Mutating a minibinder against an anti-sigma factor antagonist

Our target is an anti-sigma factor antagonist from Bacteroidota.

Target sequence: MQIEQLPNGEKEHLRLSLRGELDALTAPKLYEEISRLVQERPGLQKITLHCRDLVYLSSAGAGILLMCMDNFAPKGITLELAEVQPEVYNILDLLGLTKLMSVSHA

Starting binder sequence: MSARERRRRRRRALRRSIRENEDEWARLAERDWKRVENDPEELRRFIDFIYSFIDFLRASDDDDDDDDEVIDFVQRFADILEAARAALAA

Nothing here is measured in a lab: the structures are predicted, and each effect is judged by how a model rates the interface.

We begin in the binder's first helix, with Asn21 to Asp. This variant is a far poorer predicted binder. Asn21 rests against the target's Leu95, whereas Asp finds no lasting contact. Nearby, binder residues Ser17 and Ile18 lose their packing against target residues Leu100 and Leu66, though some new contacts form along the helix. A charge is probably harder to accommodate beside a leucine than a neutral amide is. The starting design remains our parent sequence, the one we build on.

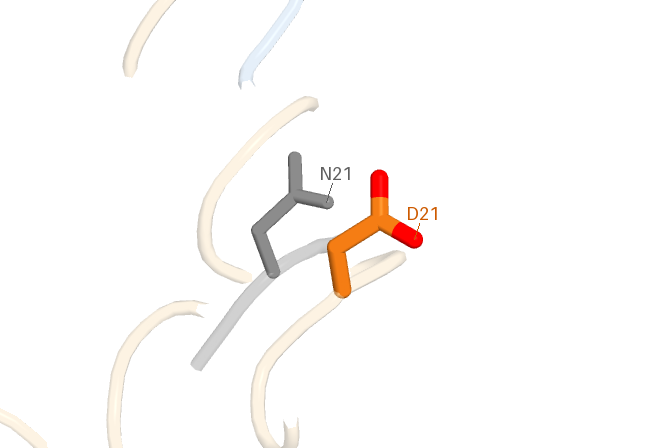
Asn21 to Asp, with the old binder laid onto the new pose, the old side chain gray and the new one orange; target residues, blue in other close-ups, are too distant to be drawn. Each close-up shows one of several predicted models, with close polar atoms joined by dashes; a bond that most other predictions lack is treated as absent in the text.

In the second helix, we try Ser52 to Ala, and the predicted effect is neutral. Serine has no consistent contact with the target, and alanine only grazes the target's Met67. Neither small side chain seems to contribute much, and we keep Ser52.

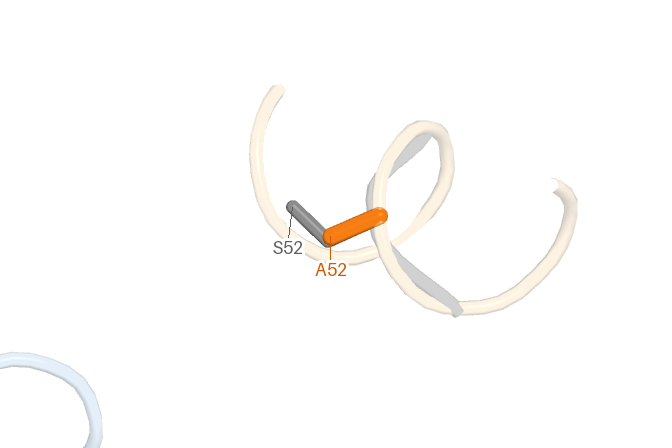
Ser52 to Ala, with no target residue near enough to be drawn.

One residue along comes Phe53 to Gln. The predicted effect is strongly negative. In the parent sequence, the ring lies against the target's Gly63 and Leu66; with glutamine, the binder cannot be placed reliably. Glycine leaves an open patch on a helix, which a broad, nonpolar ring probably covers better than a polar amide can.

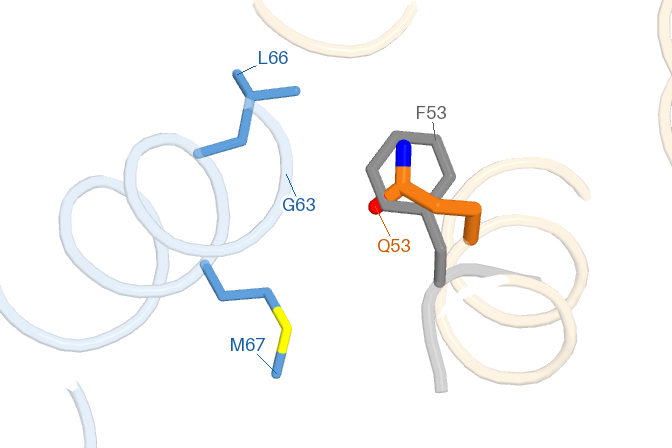
Phe53 to Gln, with target residues Gly63, Leu66 and Met67.

What about Phe53 to Leu? This is also a much poorer predicted binder. The packing against the target's Gly63 and Leu66 again gives way to an uncertain binding position. Leucine is hydrophobic, so the two variants together suggest that the site needs the size or flat shape of the ring. Phe53 stays.

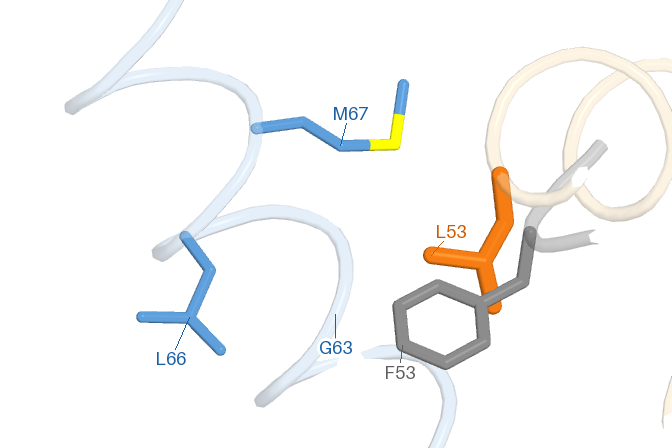
Phe53 to Leu, beside the target's Gly63, Leu66 and Met67.

Earlier in the same helix, Glu42 to Tyr leaves predicted binding about the same. Glutamate only brushes the target's Leu25, while tyrosine lies along target residues Asp23, Ala24 and Leu25 and hydrogen bonds to Asp23. Packing also shifts around the binder's Trp25, Phe49 and Phe53. Added contacts do not necessarily make a better design, and this mutation is not carried forward.

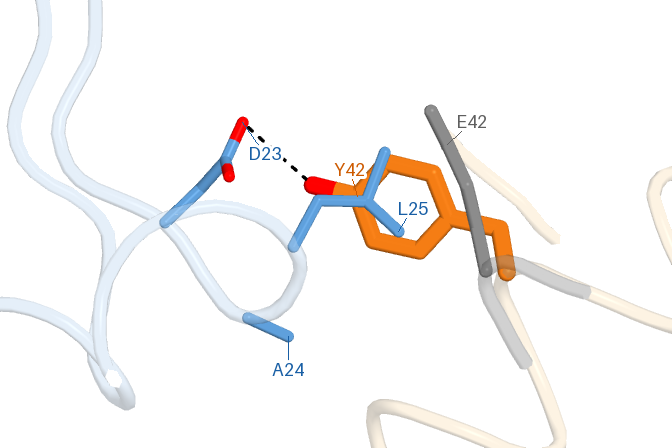
Glu42 to Tyr, with target residues Asp23, Ala24 and Leu25.

Next is Phe56 to Gln, also in the second helix, and its predicted effect is large and negative. Phenylalanine spans the target's Met67 and Asp70, while glutamine reaches only Met67. A new hydrogen bond from the binder's Arg10 to the backbone of the target's Leu100 does not compensate. The likely loss is a broad, nonpolar face against methionine.

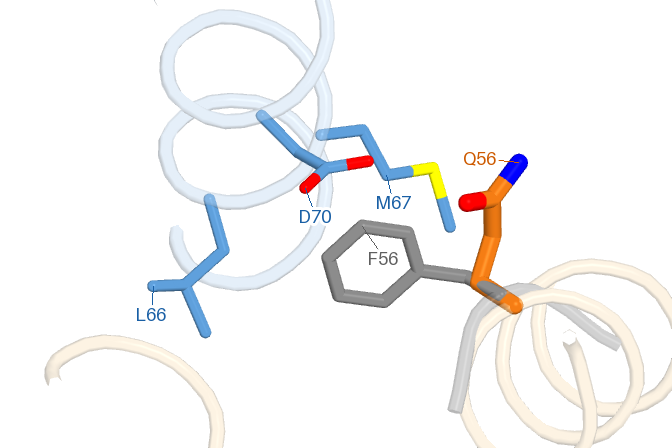
Phe56 to Gln, near the target's Leu66, Met67 and Asp70.

Now take Phe49 to Lys, two turns back along that helix. We get a much poorer predicted binder. The ring covers the target's Ser59, Ala60 and Gly63, and with lysine the model no longer settles on a convincing complex. These small target residues offer a shallow surface and no negative charge, so a flexible, positive side chain is probably a poor substitute for a flat ring. We keep Phe49.

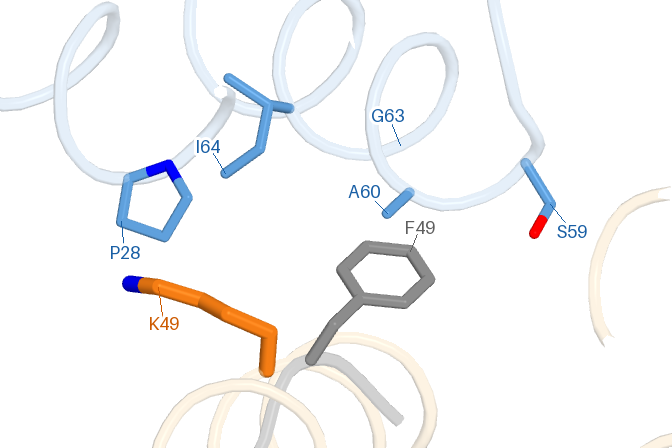
Phe49 to Lys, with target residues Pro28, Ser59, Ala60, Gly63 and Ile64.

With Phe56 to Gly, the predicted effect is again strongly negative. This position's contacts with the target's Met67 and Asp70 both disappear. Glycine may also loosen the binder's helix, but glutamine suits helices and fares badly too, so the missing ring is the simpler explanation. The parent sequence keeps Phe56.

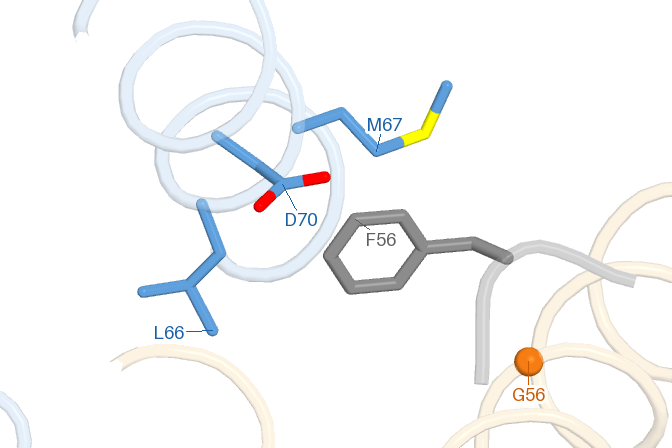
Phe56 to Gly, with target residues Leu66, Met67 and Asp70.

Back in the first helix, Arg10 to Leu gives a poorer predicted binder. Arginine forms a salt bridge with the target's Asp70 and leans against Ala73. Leucine touches the target's Met69, Asp70 and Leu100 but cannot pair with a charge, and the binder's Arg7 picks up a salt bridge to Asp70. Further along, binder residues Ser17 and Ile18 lose their contacts. The cost may come from that rearrangement, or from putting a nonpolar group beside an acid. We set this mutation aside.

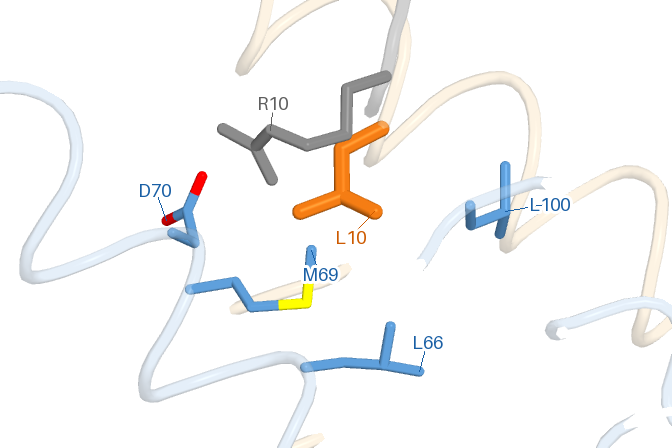
Arg10 to Leu, with the old binder laid onto the new pose, near the target's Leu66, Met69, Asp70 and Leu100.

At the same position we try Arg10 to Lys, and predicted binding is essentially unchanged. Yet lysine holds neither the salt bridge to the target's Asp70 nor any other persistent contact. That particular bridge therefore seems dispensable. Comparing lysine with leucine, we can infer that a positive, or at least polar, side chain is what suits this spot. Arg10 remains.

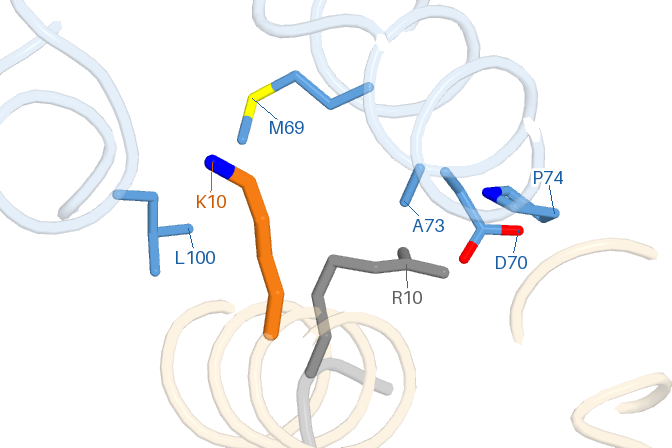
Arg10 to Lys, with target residues Met69, Asp70, Ala73, Pro74 and Leu100.

We return to the second helix for Glu42 to Arg. The predicted effect is positive. Arginine, like glutamate, only skims the target's Leu25. Elsewhere, the binder's Phe53 gains contact with the target's Met67, and the binder's Arg35 loses its salt bridge to the target's Glu21. These contacts do not really explain the gain. Tyrosine also removes the negative charge, without benefit, so perhaps the positive charge itself helps near the target's Asp23. This variant becomes the parent sequence.

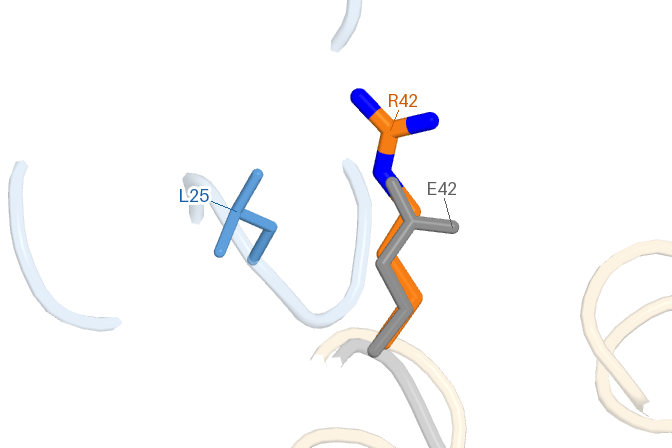
Glu42 to Arg, beside the target's Leu25.

On that background comes Ser17 to Phe, in the first helix, which is neither a better nor a poorer predicted binder. Serine touches the target's Leu100, and the ring extends that reach to Leu66, Gly96 and Leu97. It looks like a natural match for a leucine-rich patch, and the contacts do not tell us why it brings no gain. We stay with Ser17.

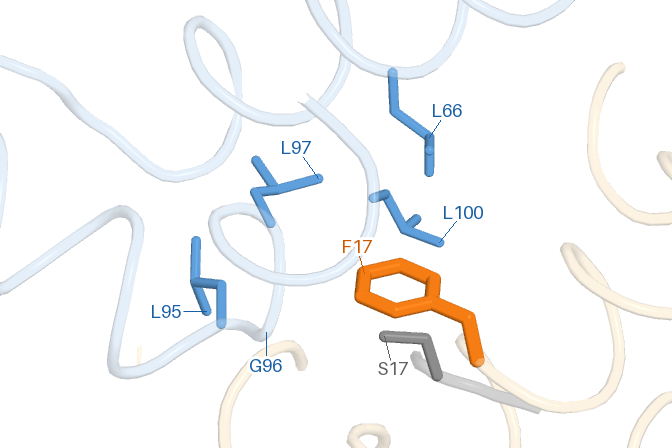
Ser17 to Phe, with target residues Leu66, Leu95, Gly96, Leu97 and Leu100.

Toward the end of the first helix, Arg35 to Phe has a strongly negative predicted effect. Arginine both lies against the target's Tyr56 and hydrogen bonds to it; with phenylalanine, the binder's placement becomes uncertain. A ring could in principle pack against tyrosine, so what is missing is probably arginine's hydrogen bonding, reach or charge. Arg35 is retained.

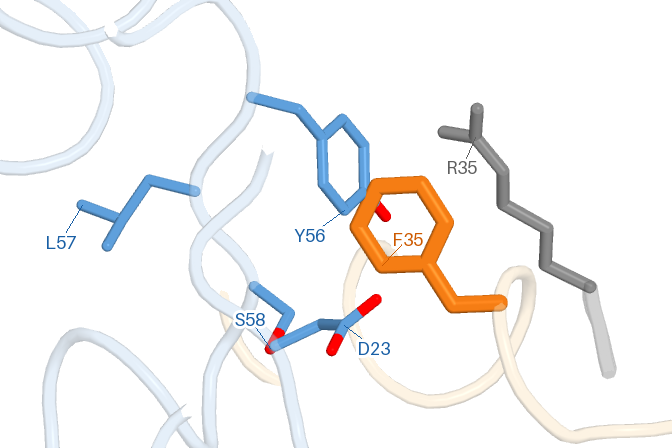
Arg35 to Phe, with the variant laid onto the earlier design's pose, near the target's Asp23, Tyr56, Leu57 and Ser58.

One turn earlier, we try Arg31 to His. This is a poorer predicted binder. Arg31 also rests on the target's Tyr56 and hydrogen bonds to it, while histidine hardly reaches it. Histidine can form hydrogen bonds, but it is probably too short to do so here, and we keep the arginine.

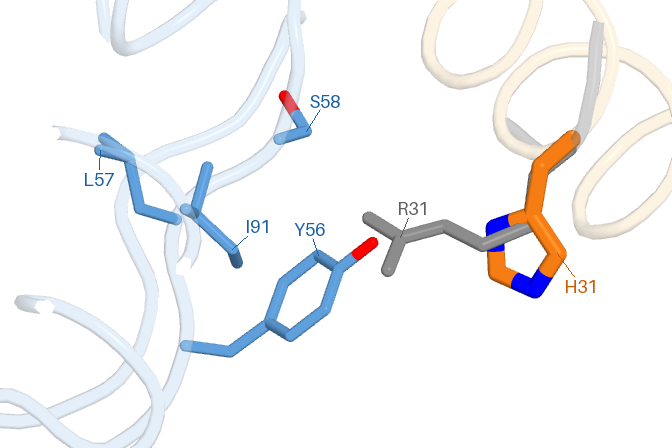
Arg31 to His, with target residues Tyr56, Leu57, Ser58 and Ile91.

Next door is Asp32 to Asn, and the result is a far poorer predicted binder. Aspartate sits against the target's Ser58 and hydrogen bonds to Tyr56 and to both the side chain and backbone of Ser59. With asparagine, no dependable binding position emerges. The two side chains are nearly the same size, but the amide loses the charge and replaces an acceptor with a donor. This site appears to need the carboxylate, so Asp32 stays.

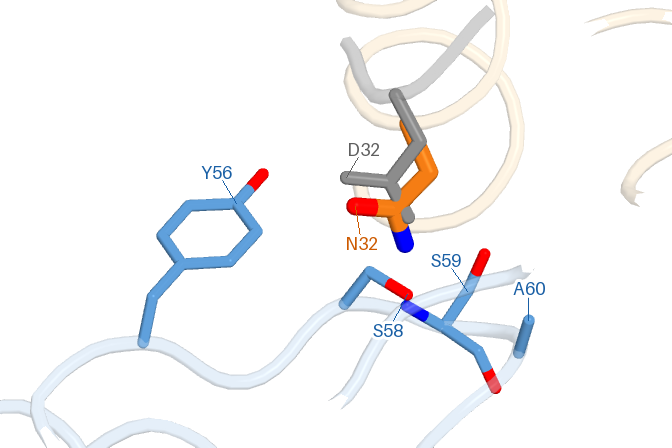
Asp32 to Asn, with the variant laid onto the earlier design's pose, beside the target's Tyr56, Ser58, Ser59 and Ala60.

In the second helix, Arg45 to Ala gives a better predicted binder. Alanine keeps the contacts that arginine makes with the target's loop residues Ala24 and Leu25, and the binder's Glu41 and Arg42 now settle against Leu25 as well. The smaller side chain may let this part of the helix sit closer to the loop. We carry this mutation forward.

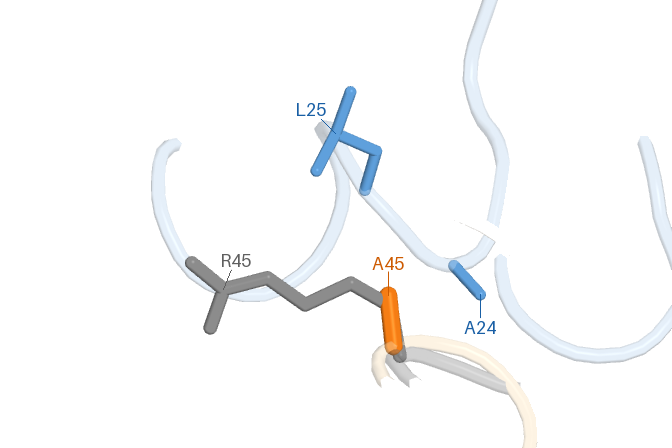
Arg45 to Ala, with target residues Ala24 and Leu25.

Our best design therefore combines Glu42 to Arg with Arg45 to Ala. It is a far better predicted binder than the starting design, and its interface is modelled with confidence.

Final binder sequence: MSARERRRRRRRALRRSIRENEDEWARLAERDWKRVENDPERLRAFIDFIYSFIDFLRASDDDDDDDDEVIDFVQRFADILEAARAALAA

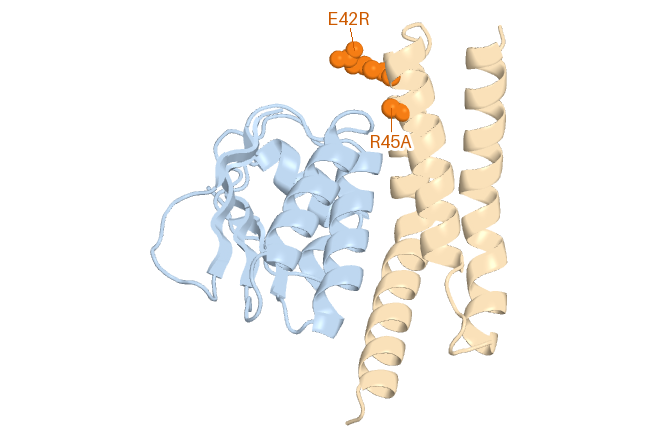
The whole final complex, with the target pale blue, the binder pale orange, and the changed side chains, Arg42 and Ala45, as orange spheres.

So what does this target want from a binder? The predictions favor aromatic rings at binder positions 49, 53 and 56, laid along the target helix from Ser59 to Asp70. They also favor a polar cluster around the target's Tyr56 and Ser59, with a carboxylate at binder position 32 and long, hydrogen-bonding arginines at 31 and 35. Beside the target's Ala24 and Leu25, they prefer arginine at binder position 42 and a small alanine at 45, the latter tried only with Arg42 present. The binder's Trp25 and Leu28 also pack against the target, both reaching its Leu95, though no variant tests them.

The predictions argue against replacing those three rings, even with leucine at 53, and against neutralizing Asp32, shortening the arginines at 31 and 35, putting an acid at 21, or trading the positive side chain at 10 for leucine. And as the rings tried at binder positions 17 and 42 show, touching more of the target is not enough to make a better predicted binder.